A phenylalanine on one of the target's helices presents its ring to the binder, with methionines and charged side chains around it. The target is a HEAT repeat domain-containing protein from Flavobacterium crocinum, and the binder is a 118-residue nanobody. Every structure and binding outcome here is computed, and none has been measured.

Target sequence: MTNNKARLLVDDPTLIKLIDNLCSYWYINEIEIINANEKNELPRHQYENSIWLLGETIRRCLSEQKRKREVNDLLDKVALVADRKQYGYGRVAFILILSEFGNKKYVDLLRKFLHDDAVQLATLEALRIMKEPSVEREIMALFTSTKKKWIMKECEKYFRMLAKVKRD

Starting nanobody: EVQLQESGGGLVQAGGSLRLSCAASGSSISDAVLGWYRQAPGKQREVVAVILADSIAIYVDSVKGRFTISRDNAKNTVYLQMNSLKPEDTAVYYCNVRRRDPEVRDEWGKGTLVTVSS

In silico complex, binder last:
């Protein structure tokens, strides 16, 4: 009788293989269809949703495994997906994986995403979840310059988090 | 519609202190994000300090520990206490009211001049 743990656990090499095989496949396949059929203005490509769903599946797997914050080959692969701008919104779930299961190694990458419209909100949320104080100046600059209400609100949550951390 | 009037500027020696006030009339600022900005001659306007509706204050690095932003919602007023003033603090200081509604433009005061002599 196999251990019940096997139905909830997919090991890191398998997750890396899924990322490597599926993200580029979804992207390339849809781009080839768009190029063949003349492009029009679309709000979101289907490959973005597929990549997002893969990331959410991985995040749920790691949560059920009760993973602690770490650096490993899986998280480095997750960071590479998050850094692929062509994946657009699909990167949000991968940024959230880094926020929950990554450590400070990934902060410099996330700092870069504060200026990336597709993932800016998720990046702000990620840096707040990580309780990362080193980005305060960049978030202040964003807060004073942005016209987007949802970005302003997330910046305020970050400042409230910092105020609480400093008191403690 | 809100009207903003800054006061408290002037000439002060380095190391000195000034307290700026910005009184609002016409509507309440109690639910707004309030700020102080400054503009030196030939430079772009820059943020100095911001205070949230729940009174969390945020400062730029160059003024941390020297300046304090505060609000008095009953008096519809925002303040900037400036201590340990330096010549590089010389600028026209503006108060700012940012409403939560993104369709409402920020409101700005007319400015008050602060000159810090060496």
């Amino acid at each position: 009788m196999t251990n019940n743990k096997a139905r909830l656990l997919v090991d890191d090499p398998t997750l890396i293989k899924l990322i490597d095989n599926l993200c580029s496949y979804w992207y390339i396949n849809e781009i080839e269809i768009i190029n063949a059929n003349e492009k029009n203005e679309l709000p979101r490509h289907q490959y973005e949703n597929s990549i997002w769903l893969l990331g959410e599946t991985i995040r749920r797997c790691l949560s059920e495994q009760k993973r602690k914050r770490e650096v490993n080959d899986l998280l480095d692969k997750v960071a590479l997906v998050a850094d692929r701008k062509q994946y657009g919104y699909g990167r949000v779930a991968f940024i959230l994986i880094l926020s929950e299961f990554g450590n400070k190694k990934y902060v410099d990458l996330l700092r870069k995403f504060l200026h990336d419209d597709a993932v800016q909100l998720a990046t702000l949320e990620a840096l707040r979840i990580m309780k990362e104080p080193s980005v305060e100046r960049e978030i202040m600059a964003l807060f004073t310059s942005t016209k987007k209400k949802w970005i302003m609100k997330e910046c305020e949550k970050y400042f409230r988090m910092l105020a609480k951390v400093k008191r403690d | 519609e809100v009207q903003l009037q800054e006061s408290g500027g002037g000439l002060v020696q380095a190391g000195g202190s000034l307290r700026l006030s910005c009184a609002a009339s016409g509507s309440s600022i109690s639910d707004a994000v309030l700020g102080w900005y400054r503009q030196a001659p030939g430079k772009q306007r820059e943020v100095v300090a911001v205070i949230l509706a729940d009174s969390i204050a945020i400062y730029v690095d160059s003024v941390k520990g020297r300046f304090t932003i505060s609000r008095d919602n009953a008096k519809n007023t925002v303040y900037l206490q400036m201590n340990s003033l330096k010549p590089e603090d010389t600028a026209v200081y503006y108060c700012n009211v940012r409403r939560r509604d993104p369709e409402v433009r920020d409101e700005w005061g007319k400015g008050t001049l602060v000159t810090v002599s060496s």

Numbering is sequential along each chain, not by an antibody scheme. That phenylalanine, Phe143, meets the nanobody's Val33 in CDR1 and Leu52 in CDR2. CDR2 also covers target Met140, Phe159 and Arg160, while CDR3 reaches Thr144, Lys149 and Met152. Each round mutates the template, meaning the best design so far.

## Round 1: I56Y

Ile56 in CDR2 rests against target Arg160, and I56Y makes it aromatic. The result is a large predicted loss. No reliable pose emerges, so crowding by the larger ring is only a guess.

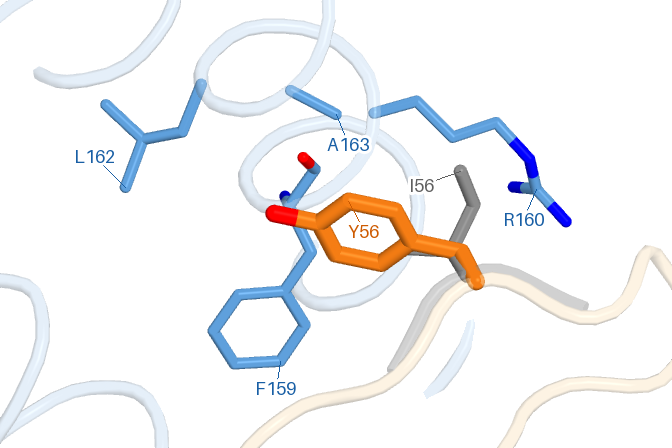
I56Y overlaid on the earlier pose near Phe159, Arg160 and Ala163, with the old side chain gray, the new orange and target residues blue. These views use one predicted model apiece and draw its polar contacts as dashes; a bond that most other predictions lack is treated as absent in the text.

## Round 2: V50L/R98L

Two residues become leucine: Val50 in CDR2, which touches target Met140, and Arg98 in CDR3, which hydrogen-bonds to the backbone of target Phe143 and Thr144. The variant comes out far behind in the prediction and cannot be placed confidently. Leucine's side chain cannot make those bonds, but either mutation could be responsible.

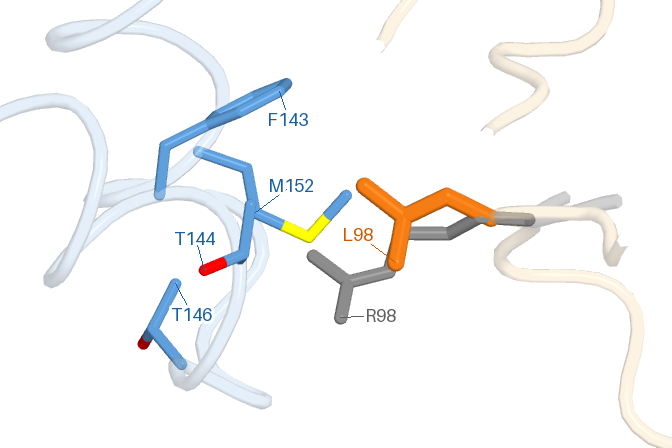
R98L overlaid on the earlier pose, beside target Phe143, Thr144 and Met152.

## Round 3: D54S

Asp54 in CDR2 forms a salt bridge with target Arg160. With serine there, the nanobody is predicted to bind far more weakly. Its pose is uncertain, and the missing negative charge is a likely cause.

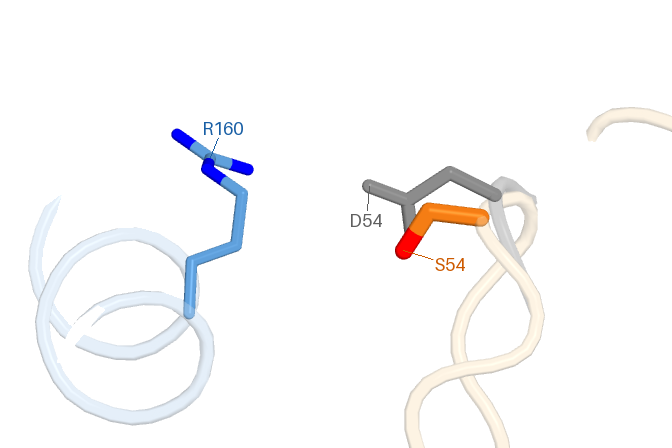
D54S beside target Arg160.

## Round 4: D54E

D54E lengthens the acid facing target Arg160 by one methylene. This is inferior by the score, though less severely than serine. There is no dependable pose, but the two rounds suggest that both charge and reach matter.

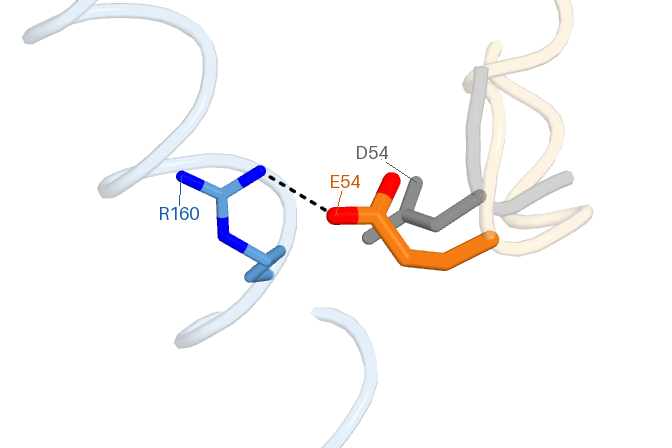
D54E with target Arg160.

## Round 5: V50T/Y59M

In CDR2, threonine replaces Val50, which lies against target Met140, and methionine replaces Tyr59, which only grazes it. A large predicted loss follows, with no settled pose. A hydroxyl may suit this nonpolar contact poorly, or the tyrosine may support the nanobody's own structure.

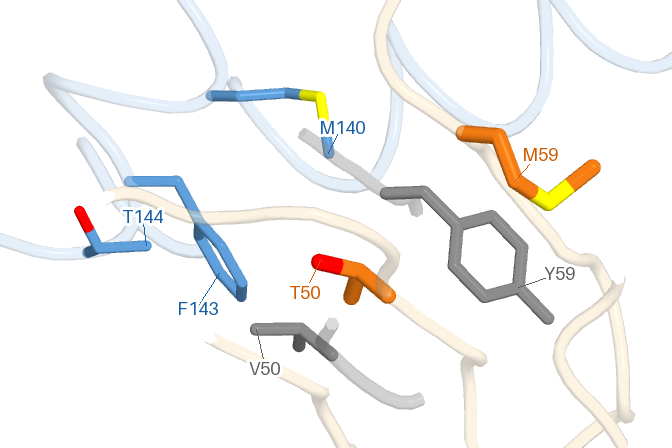
V50T/Y59M near target Met140, Phe143 and Thr144.

## Round 6: L52I

The nanobody's Leu52 contacts target Phe143 and Glu156, and L52I moves its branch point toward the backbone. By the score, the isomer is far inferior. The complex is too uncertain to read, but shape apparently matters here beyond hydrophobicity.

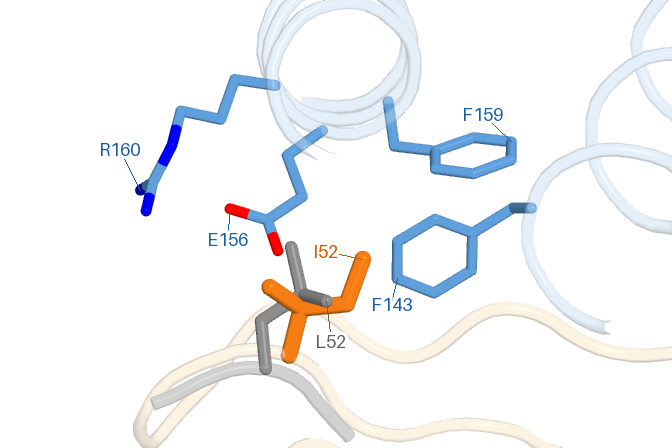
L52I among target Phe143, Glu156, Phe159 and Arg160.

## Round 7: L52N/I56F/P102A

These mutations alter the nanobody's Leu52 (on target Phe143 and Glu156), Ile56 (on Arg160) and CDR3 residue Pro102 (on Lys149). Together they come out far behind in the prediction, without a trustworthy pose. Positions 52 and 56 have each proved sensitive, though the blame cannot be divided.

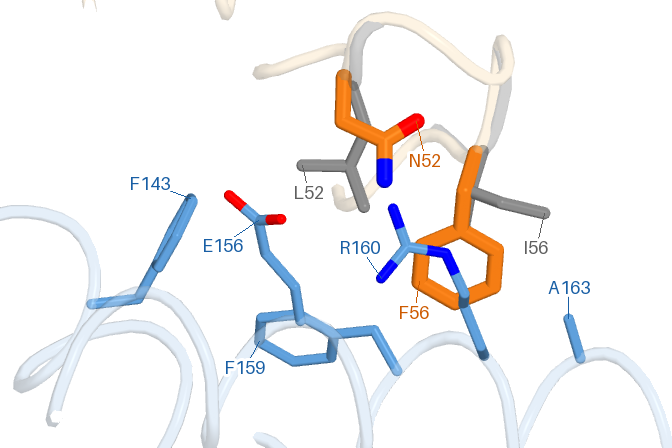
I56F and L52N overlaid on the earlier pose, near target Phe143, Glu156 and Arg160.

## Round 8: R98T

Threonine replaces the nanobody's Arg98, which bonds to the target backbone and lies along Thr144 and Met152. Binding is predicted to be much weaker. No clear pose results, and threonine is probably too short to reach that backbone.

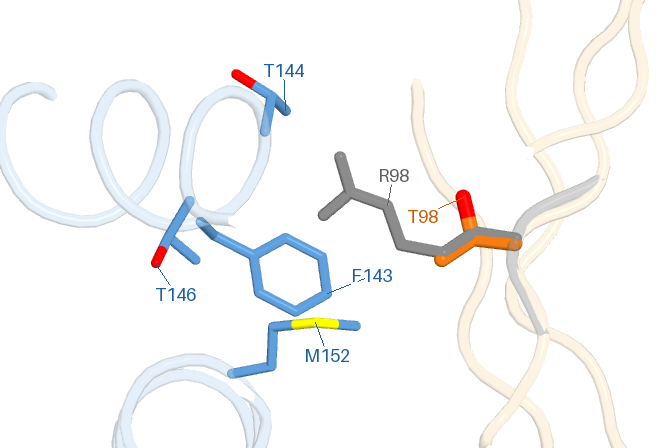
R98T overlaid on the earlier pose, with target Phe143, Thr144 and Met152.

## Round 9: V33F/R98K

The nanobody's Val33, touching target Phe143, becomes phenylalanine, and Arg98, bonded to the backbone of Phe143 and Thr144, becomes lysine. The pair brings a predicted gain and becomes the template.

Phe33 spans target Phe143, Met152 and Glu156, and Lys98 keeps the bond to Thr144. Nearby, Pro102 adds contacts with target Lys147, Lys148 and Met152. Broader packing alongside a long, positive hydrogen-bond donor may explain the gain, but neither mutation is tested alone.

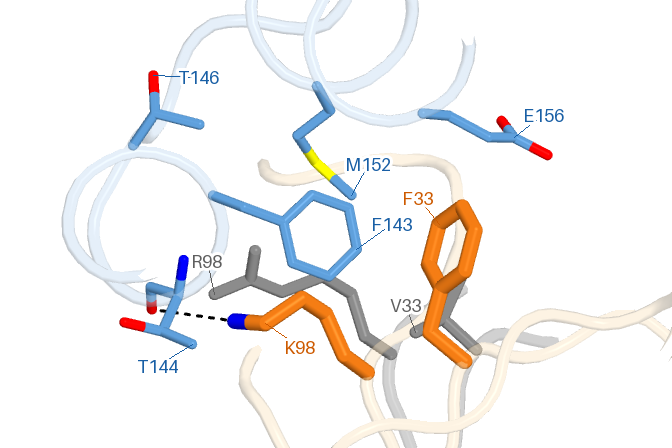
V33F/R98K with target Phe143, Thr144, Met152 and Glu156.

## Round 10: A53S/I56T/I58V

All three mutations fall in CDR2. Ala53 has no steady partner, Ile56 touches target Arg160 and Ala163, and Ile58 touches Glu136, Met140 and Phe159. The variant is inferior by the score.

Val58 keeps the same partners, but Thr56 only skims the target, Ser53 hardly reaches Arg160, and Pro102 leaves target Lys148. Looser packing at position 56 is one plausible cause.

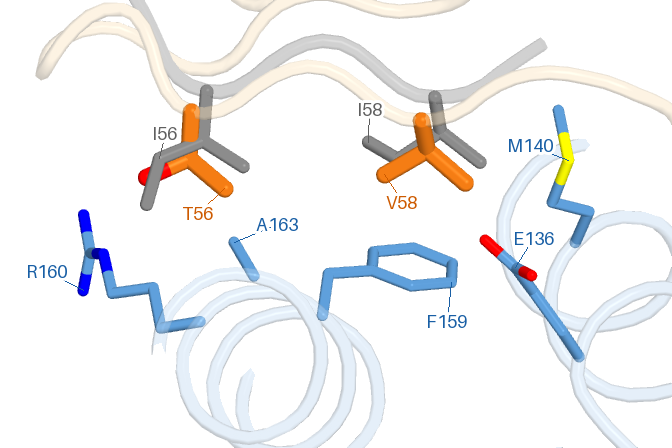
I58V and I56T facing target Glu136, Met140, Phe159, Arg160 and Ala163.

## Round 11: F33A/I58V

Two nanobody side chains shrink: Phe33, which covers target Phe143, Met152 and Glu156, and Ile58, over Glu136, Met140 and Phe159. The predicted loss is large, and no convincing pose remains. In this template, the pair may remove too much nonpolar contact.

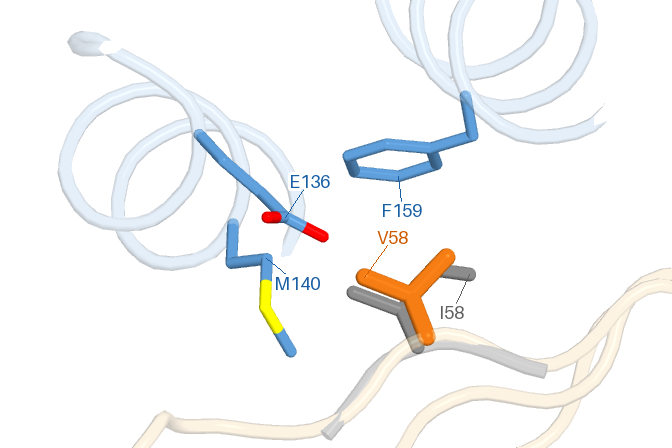
I58V near target Glu136, Met140 and Phe159.

## Round 12: I58W

I58W puts tryptophan where the nanobody's Ile58 meets target Glu136, Met140 and Phe159. This design is predicted to bind more tightly and is carried forward.

Trp58 still covers Met140 and Phe159 and now hydrogen-bonds to Glu136, so an indole seems to suit this nonpolar patch with an acidic rim. Leu52 picks up target Phe143 and Phe159. Target Arg160 loses its salt bridge to Asp54, but is also relieved of the like charge of the nanobody's Arg100.

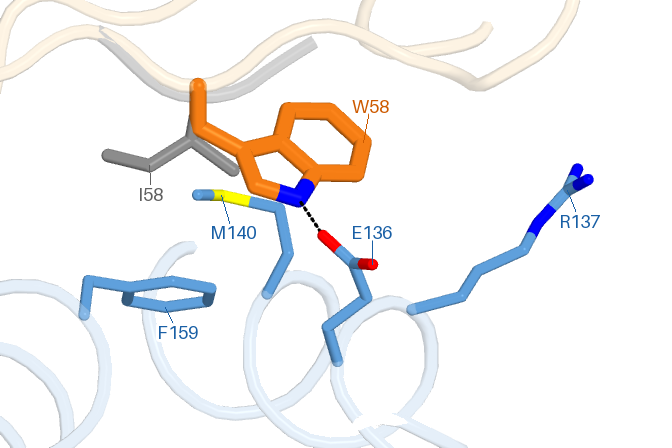
I58W with target Glu136, Arg137, Met140 and Phe159.

## Round 13: S55G

Ser55 in CDR2 has no lasting target contact, and S55G removes its side chain. The prediction is about level, so the template stays. Gly55 is likewise out of contact. Asp54 regains its bridge to target Arg160 while Leu52 loses Phe143 and Phe159, changes that may cancel.

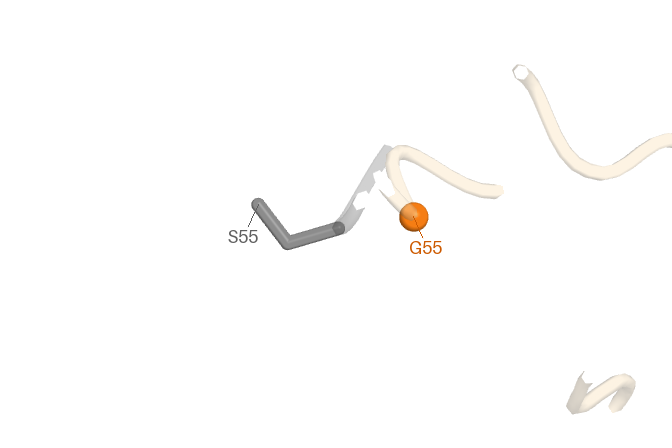
S55G, with no target residue close enough to draw.

## Round 14: A53S

The nanobody's Ala53, now just brushing target Glu156 and Arg160, gains a hydroxyl. The score hardly moves and the mutation is not kept. Ser53 finds no steady partner, which hints that the loss in round 10 comes from the other mutations, although the template differs.

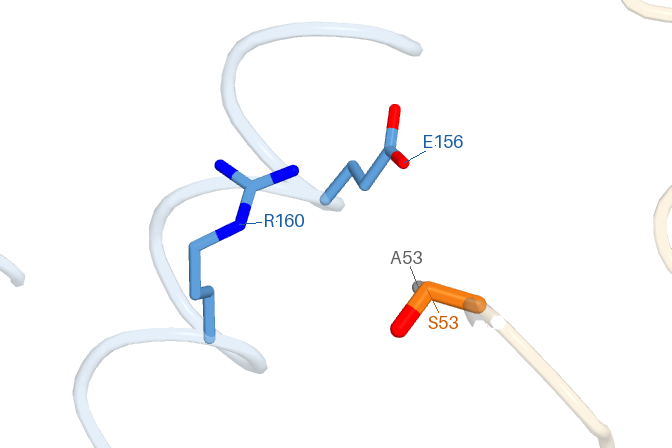
A53S near target Glu156 and Arg160.

## Round 15: V50H

Histidine replaces the nanobody's Val50, which sits against target Met140. The variant falls far behind in the prediction. His50 contacts Phe143 instead of Met140, suggesting that a larger, more polar ring fits this hydrophobic spot badly.

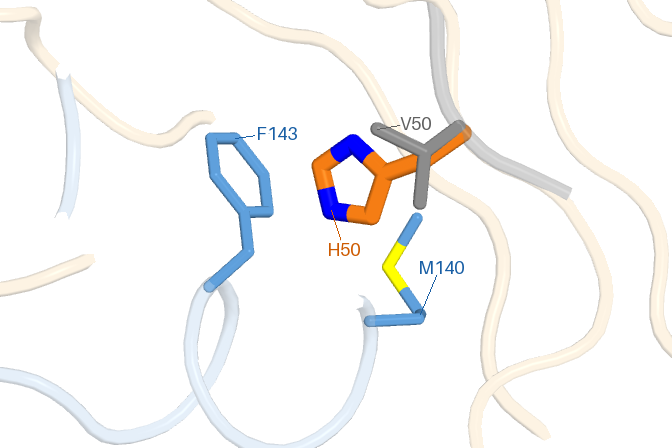
V50H with target Met140 and Phe143.

## Round 16: E103V

Glu103 in CDR3 makes only glancing contact with target Lys147, and E103V removes its charge. Predicted binding is essentially unchanged, and the template stands. Val103 is just as peripheral, so this side chain probably contributes little.

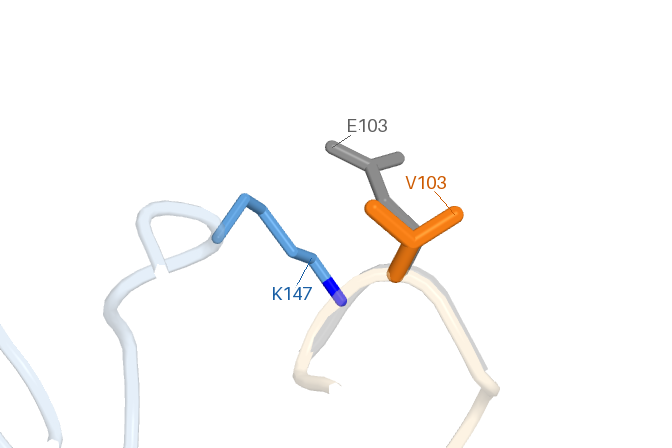
E103V beside target Lys147.

## Round 17: F33A/W58V/P102E

The nanobody's Phe33 covers target Phe143, Met152 and Glu156, Trp58 bonds to Glu136 beside Met140 and Phe159, and Pro102 lies against Lys147, Lys148, Lys149 and Met152. They become alanine, valine and glutamate. The result is superior by the score and becomes the template.

Val58 packs against target Glu136, Met140 and Phe159, while Ala33 only grazes its partners and Glu102 scarcely reaches Lys149. Framework Tyr37 and Val47 gain target Thr144, and Val50 gains Phe143 as Leu52 loses it.

This sequence differs from the round 11 variant only by P102E, so that mutation makes the difference in this background. Its direct contacts do not explain why. Glutamate may be drawn toward the target's lysines from a distance, or removing proline may let CDR3 settle differently.

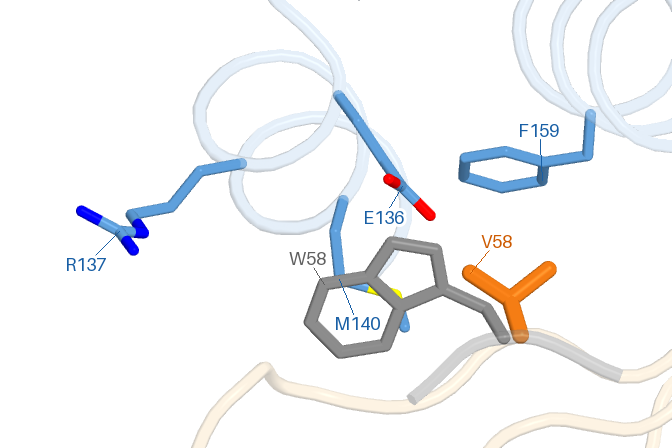
W58V with target Glu136, Arg137, Met140 and Phe159.

## The final design and what the target wants

The round 17 design is the best overall. It carries V33A/I58V/R98K/P102E and comes out far ahead of the start in the prediction, with a confidently modelled interface.

Final nanobody: EVQLQESGGGLVQAGGSLRLSCAASGSSISDAALGWYRQAPGKQREVVAVILADSIAVYVDSVKGRFTISRDNAKNTVYLQMNSLKPEDTAVYYCNVKRRDEEVRDEWGKGTLVTVSS

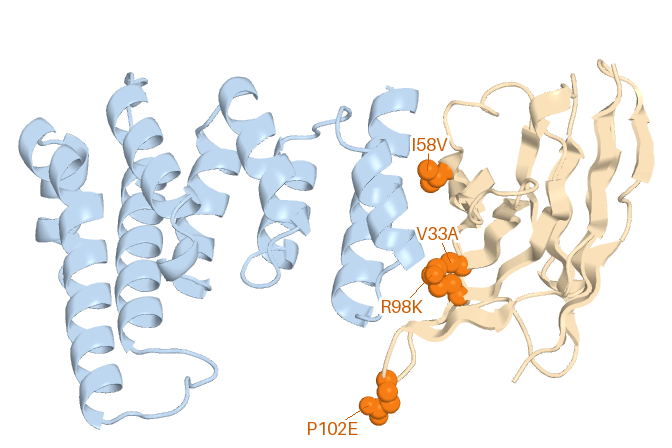
The final complex, with the target pale blue, the nanobody pale orange and side chains that differ from the start as orange spheres.

The predictions favor nonpolar cover over target Met140, Phe143, Thr144 and Phe159, supplied by the nanobody's Tyr37, Val47, Val50 and Val58. They also favor leucine at 52 against target Glu156 and Arg160, and isoleucine at 56 beside Ala163. Position 98 does best with a long, positive donor reaching the backbone of target Thr144, while Val104 lies along the target's Thr146 to Lys148 loop and makes a backbone hydrogen bond with Lys147.

Around this core, the modelled charges are paired: the nanobody's Asp54, Asp61, Lys64 and Arg100 bridge to target Arg160, Arg137, Glu136 and Glu156, respectively. Of these, only Asp54 is probed by mutation.

The predictions disfavor histidine at 50, isoleucine at 52, serine or glutamate at 54, tyrosine at 56 and threonine at 98, whereas 53, 55 and 103 tolerate the single mutations tried. Size at 33 and 58 depends on context. Aromatic rings do well with Pro102, and the small alanine and valine pair is favored only alongside Glu102.